# Recognition of a HigA antidote protein by a helical minibinder

The target is a HigA family addiction module antidote protein from Sulfurovum, and the binder has 64 residues.

Target sequence: MNKIEPIHAGEILLEEFMQPFKISQNALAKSLNVSPRRINEIVNRKRAITADTALRLSNFFGNSAEFWMNLQNKYELEMARDKLSKGIDKEVKLYPALLDGIYTQQLNY

Starting design: MLSPRDIRFVELLAEAFEDQFRAARERGESPDSVLRFLEFLPENSSSPRAPYLQELIDRFEREQ

Computed backbone of the complex, before any changes:
């Protein structure tokens, strides 16, 4: 698979919600009662869509806050998996009690 | 036609809207406002993703 960079939820906000409706960053910030810097940082992938922002976007655009939170969570997991994919299984082991059912026959070693 | 990024964009949107429609149905809420918003997007977008988003909207309307 050709690897592409994970897509930040702010890119979706910019390209599918702001640009088609011709909404500027300053106009959106005013409508959401947040600073223009918050909107600028979100659409430039420098700031996560938090629950506070997701609720404000939901009230303004009419979709759910979960719409925004799920997109952001998926981005964060994809970024983390890309960065840490080889390391986590070496650093964190499965909880030993979950191994009980597999393994009794090999305890004689 | 669609770039790998555009394909991923559409996949993310489809999944997010499917989740929203499912949640609204579980709560007994109408998805009509989301469908109207989605219908606006293809009409006002010059992006290569717009025809695919229209196909997604048509599918959701059939499933309502």
């Amino acid at each position: 698979m050709n690897k592409i960079e994970p897509i930040h939820a702010g890119e979706i906000l910019l390209e599918e919600f702001m640009q088609p409706f011709k909404i500027s960053q300053n106009a959106l910030a005013k409508s959401l009662n947040v600073s223009p810097r918050r909107i600028n940082e979100i659409v430039n992938r420098k700031r996560a869509i938090t629950a506070d922002t997701a609720l404000r976007l939901s009230n303004f655009f009419g979709n759910s806050a979960e719409f925004w939170m799920n997109l952001q969570n998926k981005y964060e997991l994809e970024m983390a998996r890309d960065k840490l994919s080889k390391g986590i299984d070496k650093e964190v082991k499965l909880y030993p009690a979950l191994l009980d059912g597999i393994y009794t026959q090999q305890l004689n070693y | 036609m669609l770039s790998p990024r555009d394909i991923r964009f559409v996949e993310l949107l489809a999944e997010a809207f499917e989740d929203q429609f499912r949640a609204a149905r579980e709560r007994g809420e109408s998805p009509d406002s989301v469908l109207r918003f989605l219908e606006f997007l293809p009409e006002n977008s010059s992006s290569p993703r717009a025809p695919y988003l229209q196909e997604l909207i048509d599918r959701f309307e059939r499933e309502q």

Helix 1 of the binder makes most of the contacts. Its F9, L12, L13, A16 and F17 cover a nonpolar patch formed by target I7, I12, F67 and L71, while its Q20 hydrogen-bonds to the backbone of target S64. On helix 2, F37 and F40 rest against target F21. Salt bridges join binder R5 to target E11 and E15, R8 to E78, E15 to K74, and R49 to E15 and E16.

All structures and binding effects described here are computed and await experimental testing. Each trial alters the working design, the best so far, and is compared with it.

## Trial 1: R8Q/R49L/L53Q

R8Q/R49L/L53Q is expected to hurt binding. Binder Q8 still touches target I4 and I7 but trades the salt bridge to E78 for a hydrogen bond to the E5 backbone. Binder L49 cannot pair with target E15 or E16, and Q53 makes no steady contact. Removing positive charge from this acidic surface may explain the decline.

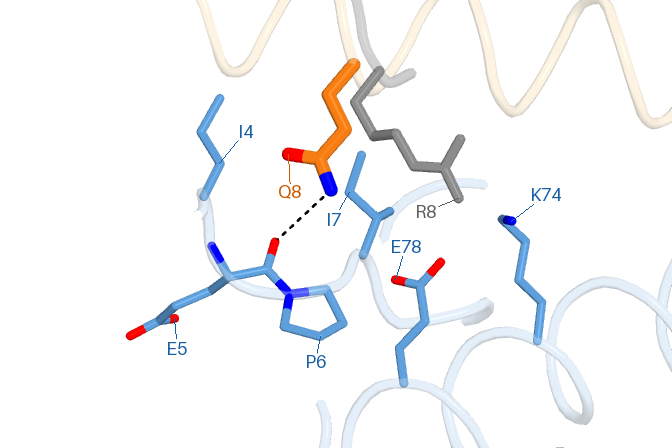
R8Q near target I4, I7 and E78, with the old side chain gray, the new one orange and target residues blue. Only one of the repeated predictions is pictured each time, with dashes for its possible hydrogen bonds; a bond that most other predictions lack is treated as absent in the text.

## Trial 2: L13W/Q20K

With L13W/Q20K, predicted affinity decreases sharply. The variant cannot be placed reliably on the target, so its contacts are unknown. Tryptophan may be too bulky where leucine met target I12 and E16, or lysine may suit the S64 backbone poorly.

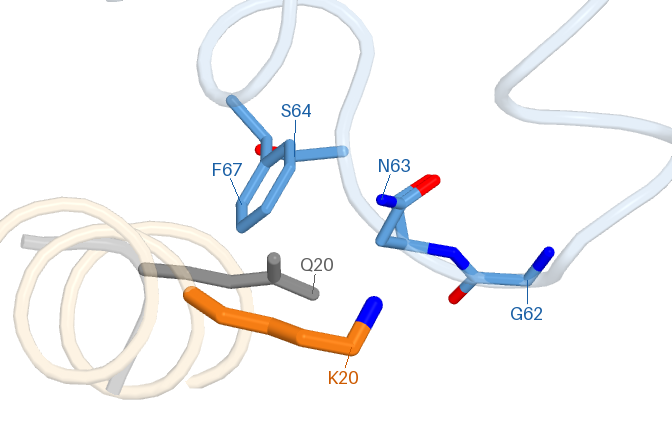
Q20K near target N63 and S64, with the variant overlaid on the earlier design's pose.

## Trial 3: Q20N/N44D

The Q20N/N44D variant scores below the working design. Binder N20 hydrogen-bonds to target S64 but loses glutamine's backbone bond and its packing against N63 and S64, plausibly because it is one carbon shorter. Binder position 44 had only grazed the target.

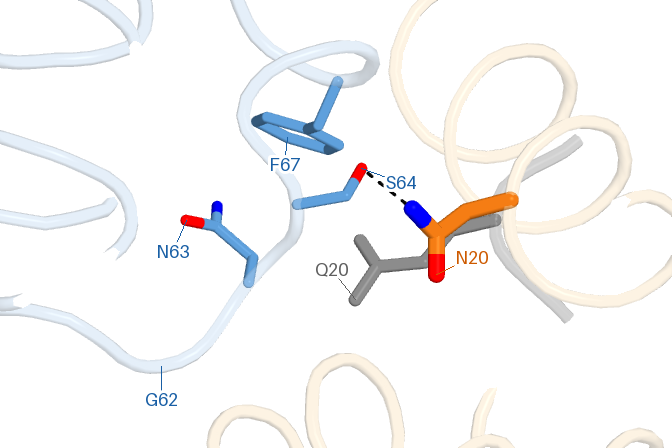
Q20N beside target N63 and S64.

## Trial 4: L12E/S33E/F37D

The predicted effect of L12E/S33E/F37D is negative. Binder E12 pairs with target K74 but lies near E78, and binder E33 approaches target E66, both potentially repulsive encounters. Binder D37 leaves target F17 and F21 for S64 and F67. The pose shifts, and binder A16 loses target F67 and L71, suggesting that the added acids disturb the nonpolar fit.

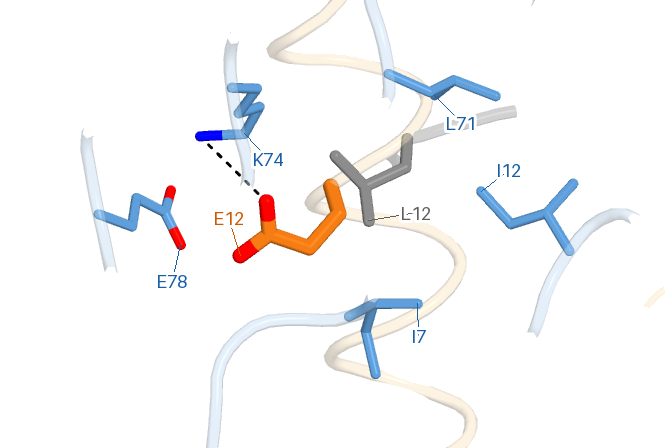
L12E among target I7, K74 and E78.

## Trial 5: F9V/L41Y

F9V/L41Y ranks level with the working design and is not kept. The smaller binder V9 retains target I12 and E16 but loses I7, E11 and E15. Binder Y41 adds a hydrogen bond to target E16 and packing against F21, which may offset that loss.

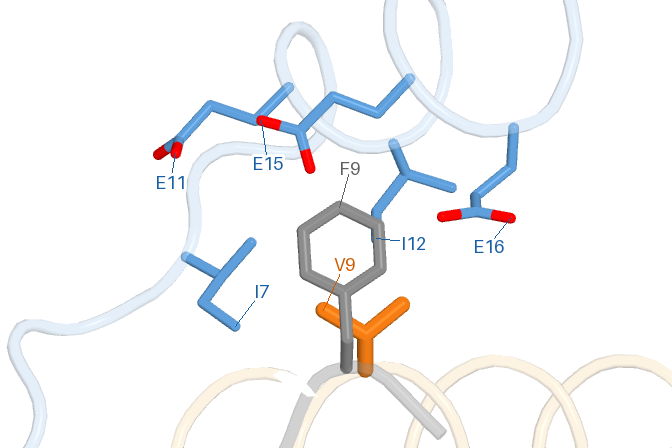
F9V near target I7, I12 and E16.

## Trial 6: R8K/L41R/E61R

Predicted affinity increases with R8K/L41R/E61R, which becomes the working design. Binder K8 preserves the bridge to target E78, though it lies near the like-charged K3. Binder R41 keeps leucine's contact with target P20, reaches F21 and forms a salt bridge with E16, while R61 stays off the interface. The new bridge is a plausible contributor, although the substitutions are not tested separately.

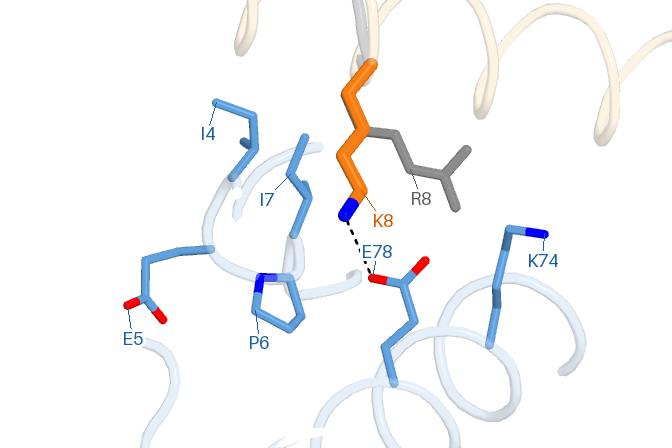
R8K near target I4, I7 and E78.

## Trial 7: K8Y/L53G

K8Y/L53G ranks far lower, and no dependable pose emerges. Tyrosine cannot supply a charge to pair with target E78, and glycine may destabilize the binder's third helix. Either could be responsible.

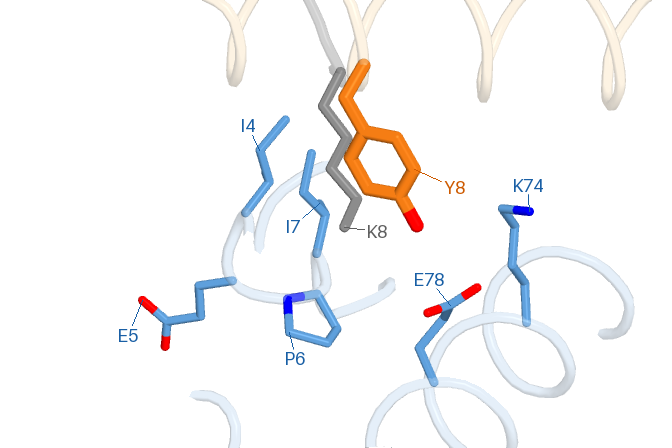
K8Y with target I4, I7 and E78.

## Trial 8: K8Q/A16R/F37D

For K8Q/A16R/F37D, the predicted effect is strongly negative. Binder Q8 again lacks the bridge to target E78. Binder R16 brings a long, charged side chain against target F67 and exchanges L71 for N70, while binder D37 gives up target F17 and F21 for N63. Losses at several sites probably add up.

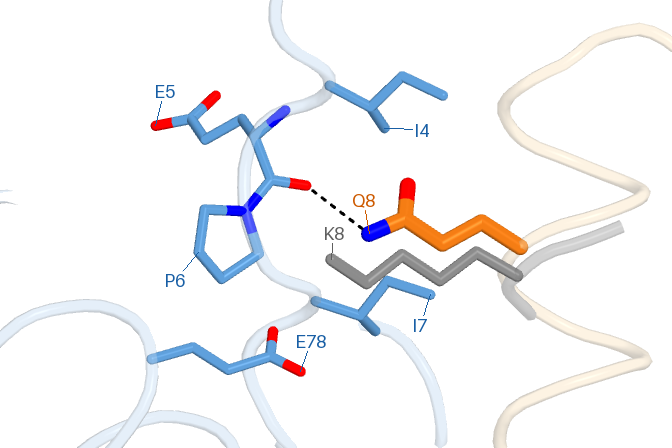
K8Q near target E5, I7 and E78.

## Trial 9: K8R/L12I

K8R/L12I leaves predicted affinity essentially unchanged and is set aside. Binder R8 maintains the bridge to target E78, and binder I12 touches target I7 and K74 as leucine did. These positions appear to tolerate exchanges that preserve their chemistry.

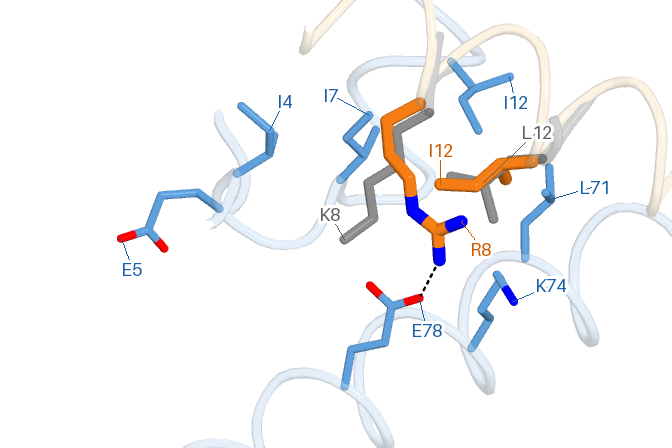
K8R and L12I near target I7, K74 and E78.

## Trial 10: R5H/L13V

R5H/L13V scores below the working design. Binder H5 touches target I7 and hydrogen-bonds to E11, but the mostly neutral histidine forfeits arginine's salt bridges to E11 and E15. Binder V13 retains target I12 yet no longer reaches E16. Lost charge and shorter reach could both matter.

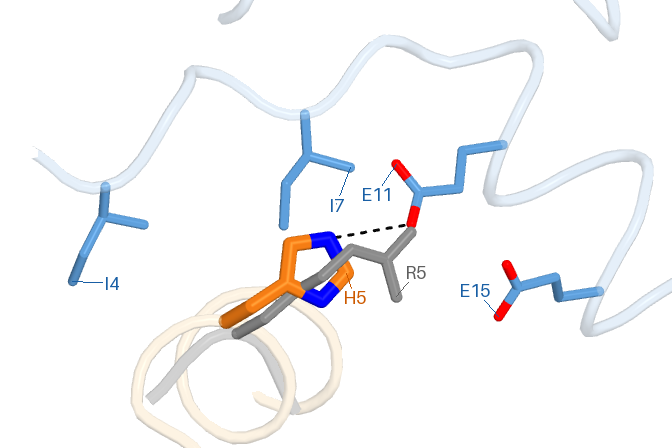
R5H near target I7, E11 and E15.

## Trial 11: P4F/L13Y

P4F/L13Y is expected to hurt binding considerably. Binder F4 touches target I4 just as proline did, and binder Y13 adds target F17 and F67 to its neighbors. These contacts do not explain the drop, though the larger ring may be crowded.

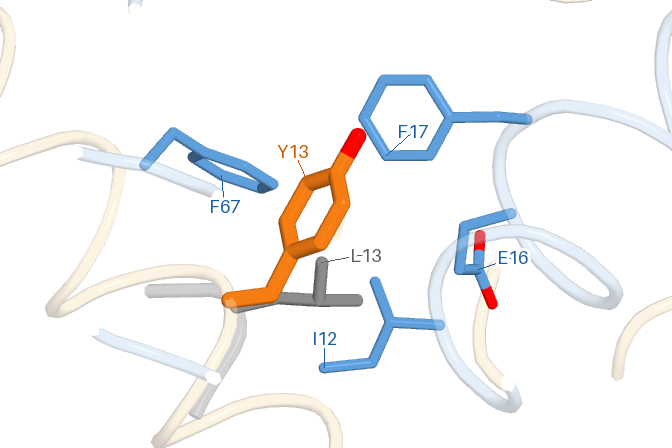
L13Y among target I12, E16, F17 and F67.

## Trial 12: Q20F/N44V

Under Q20F/N44V, predicted affinity decreases. Binder F20 leaves target S64 and lies against F17, F61, G62 and N63, while binder V44 has no lasting contact. A ring that cannot make conventional hydrogen bonds may be a poor partner for this polar loop.

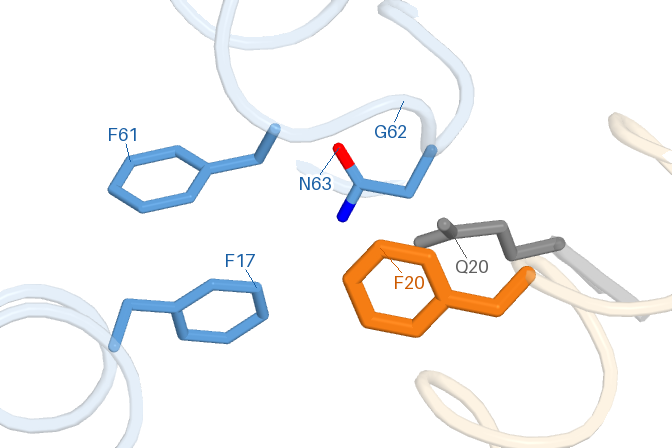
Q20F near target F17, F61 and N63, with the old binder overlaid on the new pose.

## Trial 13: F9M/L13H/F17L

The F9M/L13H/F17L variant ranks lower. Binder M9 loses target E11 and E16, binder H13 loses target I12, and binder L17 no longer reaches target F67. Thinner coverage of the nonpolar patch is a likely cause.

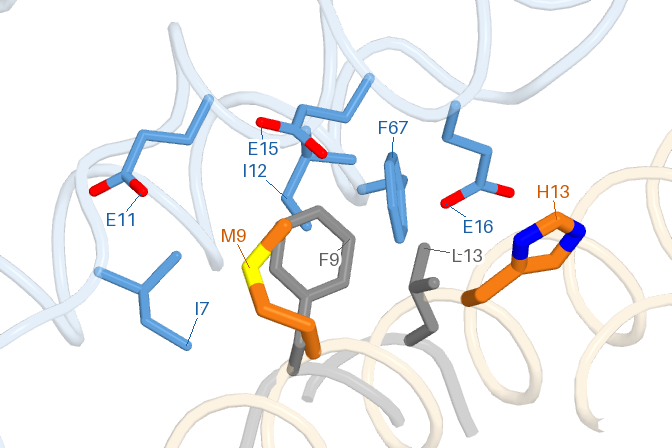
F9M and L13H near target I7, I12 and E16.

## Trial 14: F9M/A16V

F9M/A16V has no appreciable predicted effect, so the working design stands. Binder M9 touches only target I7 and E15, but binder V16 keeps target F67 and L71 and adds N70 and K74. Methionine is thus tolerated here, perhaps because valine compensates.

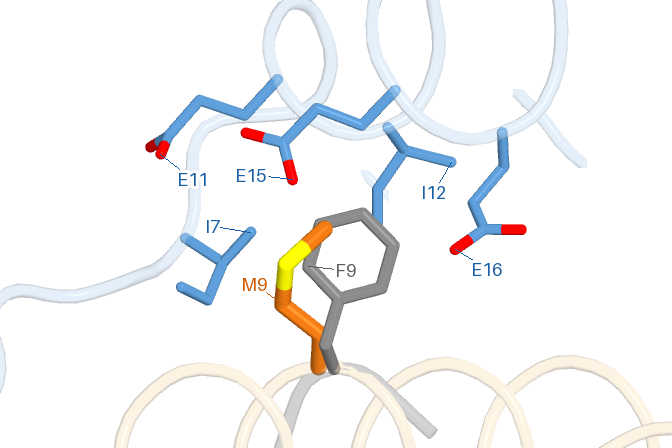
F9M near target I7 and E15.

## Trial 15: Q20E/R49A

Q20E/R49A is expected to help binding and is carried forward. Binder E20 keeps glutamine's packing and hydrogen-bonds to both the backbone and side chain of target S64, an arrangement well suited to a carboxylate. Binder A49 gives up the bridges to target E15 and E16, so these are dispensable in this setting. The S64 bonds may supply the gain, but neither substitution is isolated.

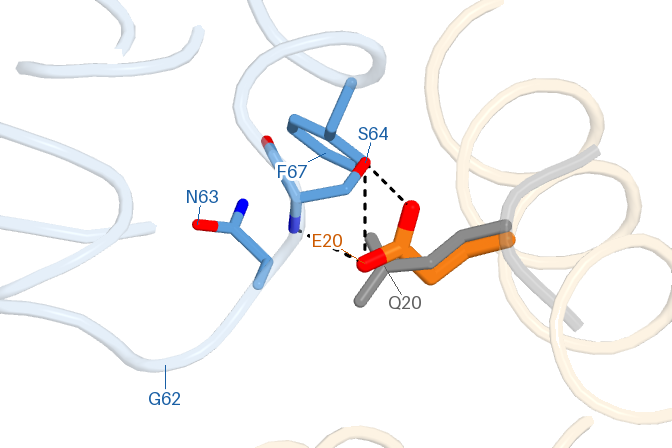
Q20E beside target N63 and S64.

## Trial 16: F9W/F37N

F9W/F37N scores about even with the working design and is not adopted. Binder W9 retains phenylalanine's contacts and adds a hydrogen bond to target E16. Binder N37 loses target F17 and F21 and only brushes the F61–N63 stretch. The effects may cancel, or both may be small.

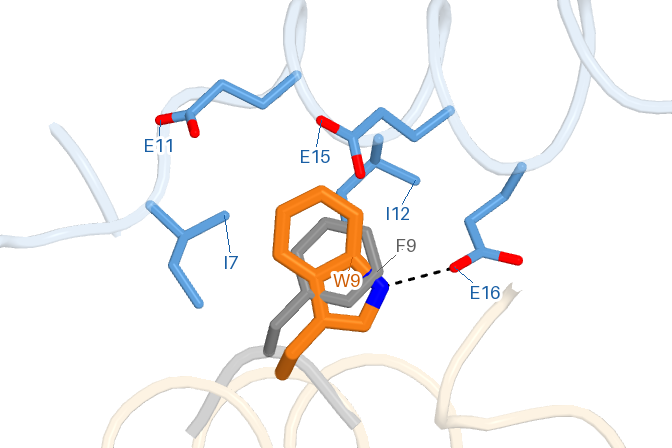
F9W among target I7, I12 and E16.

## Trial 17: R36A/F40M

The predicted effect of R36A/F40M is positive, and both substitutions are kept. Flexible binder M40 settles against target F21, which F40 only skimmed in the working design. Binder position 36 has no steady contact before or after, so any contribution from it is probably indirect.

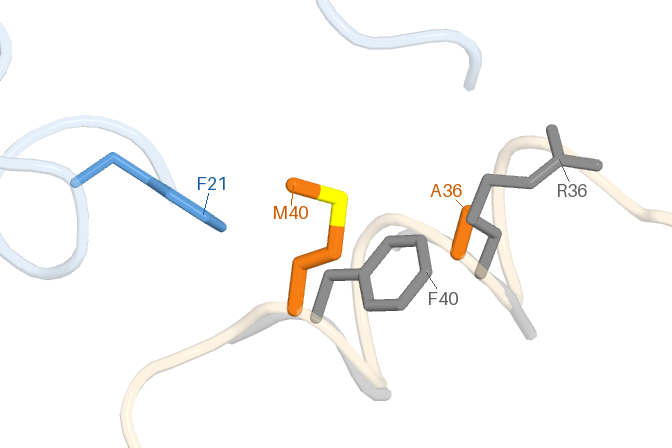
F40M and R36A with target F21.

## The final design

The best design combines R8K, Q20E, R36A, F40M, L41R, R49A and E61R. It ranks far higher than the start, and its interface is predicted with confidence.

Final sequence: MLSPRDIKFVELLAEAFEDEFRAARERGESPDSVLAFLEMRPENSSSPAAPYLQELIDRFRREQ

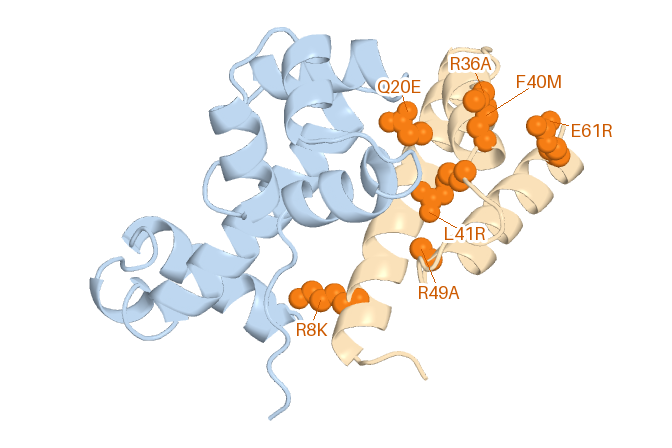
The final complex, with the target pale blue, the binder pale orange and side chains that differ from the start as orange spheres.

## What the target wants from a binder

The predictions favor a nonpolar face on helix 1, with binder F9, L12, L13, A16 and F17 covering target I7, I12, F67, L71 and their neighbors. Position 9 accepts several hydrophobic side chains in the combinations tried, position 12 accepts isoleucine, and position 16 accepts valine. Leucine is the safest choice at 13, since every variant replacing it ranks lower, though always with other substitutions present.

Around this face, the predictions favor arginine at binder position 5 for target E11, lysine or arginine at 8 for E78, and arginine at 41 for E16. Binder E15 pairs with target K74, and glutamate at 20 has the reach to hydrogen-bond with target S64. Binder F37 and M40 provide nonpolar cover for target F21.

The changes to avoid, judging from combined substitutions, are loss of positive charge at binder positions 5 or 8, large rings at 13, charged side chains at 12, 16 or 37, and asparagine, lysine or phenylalanine at 20.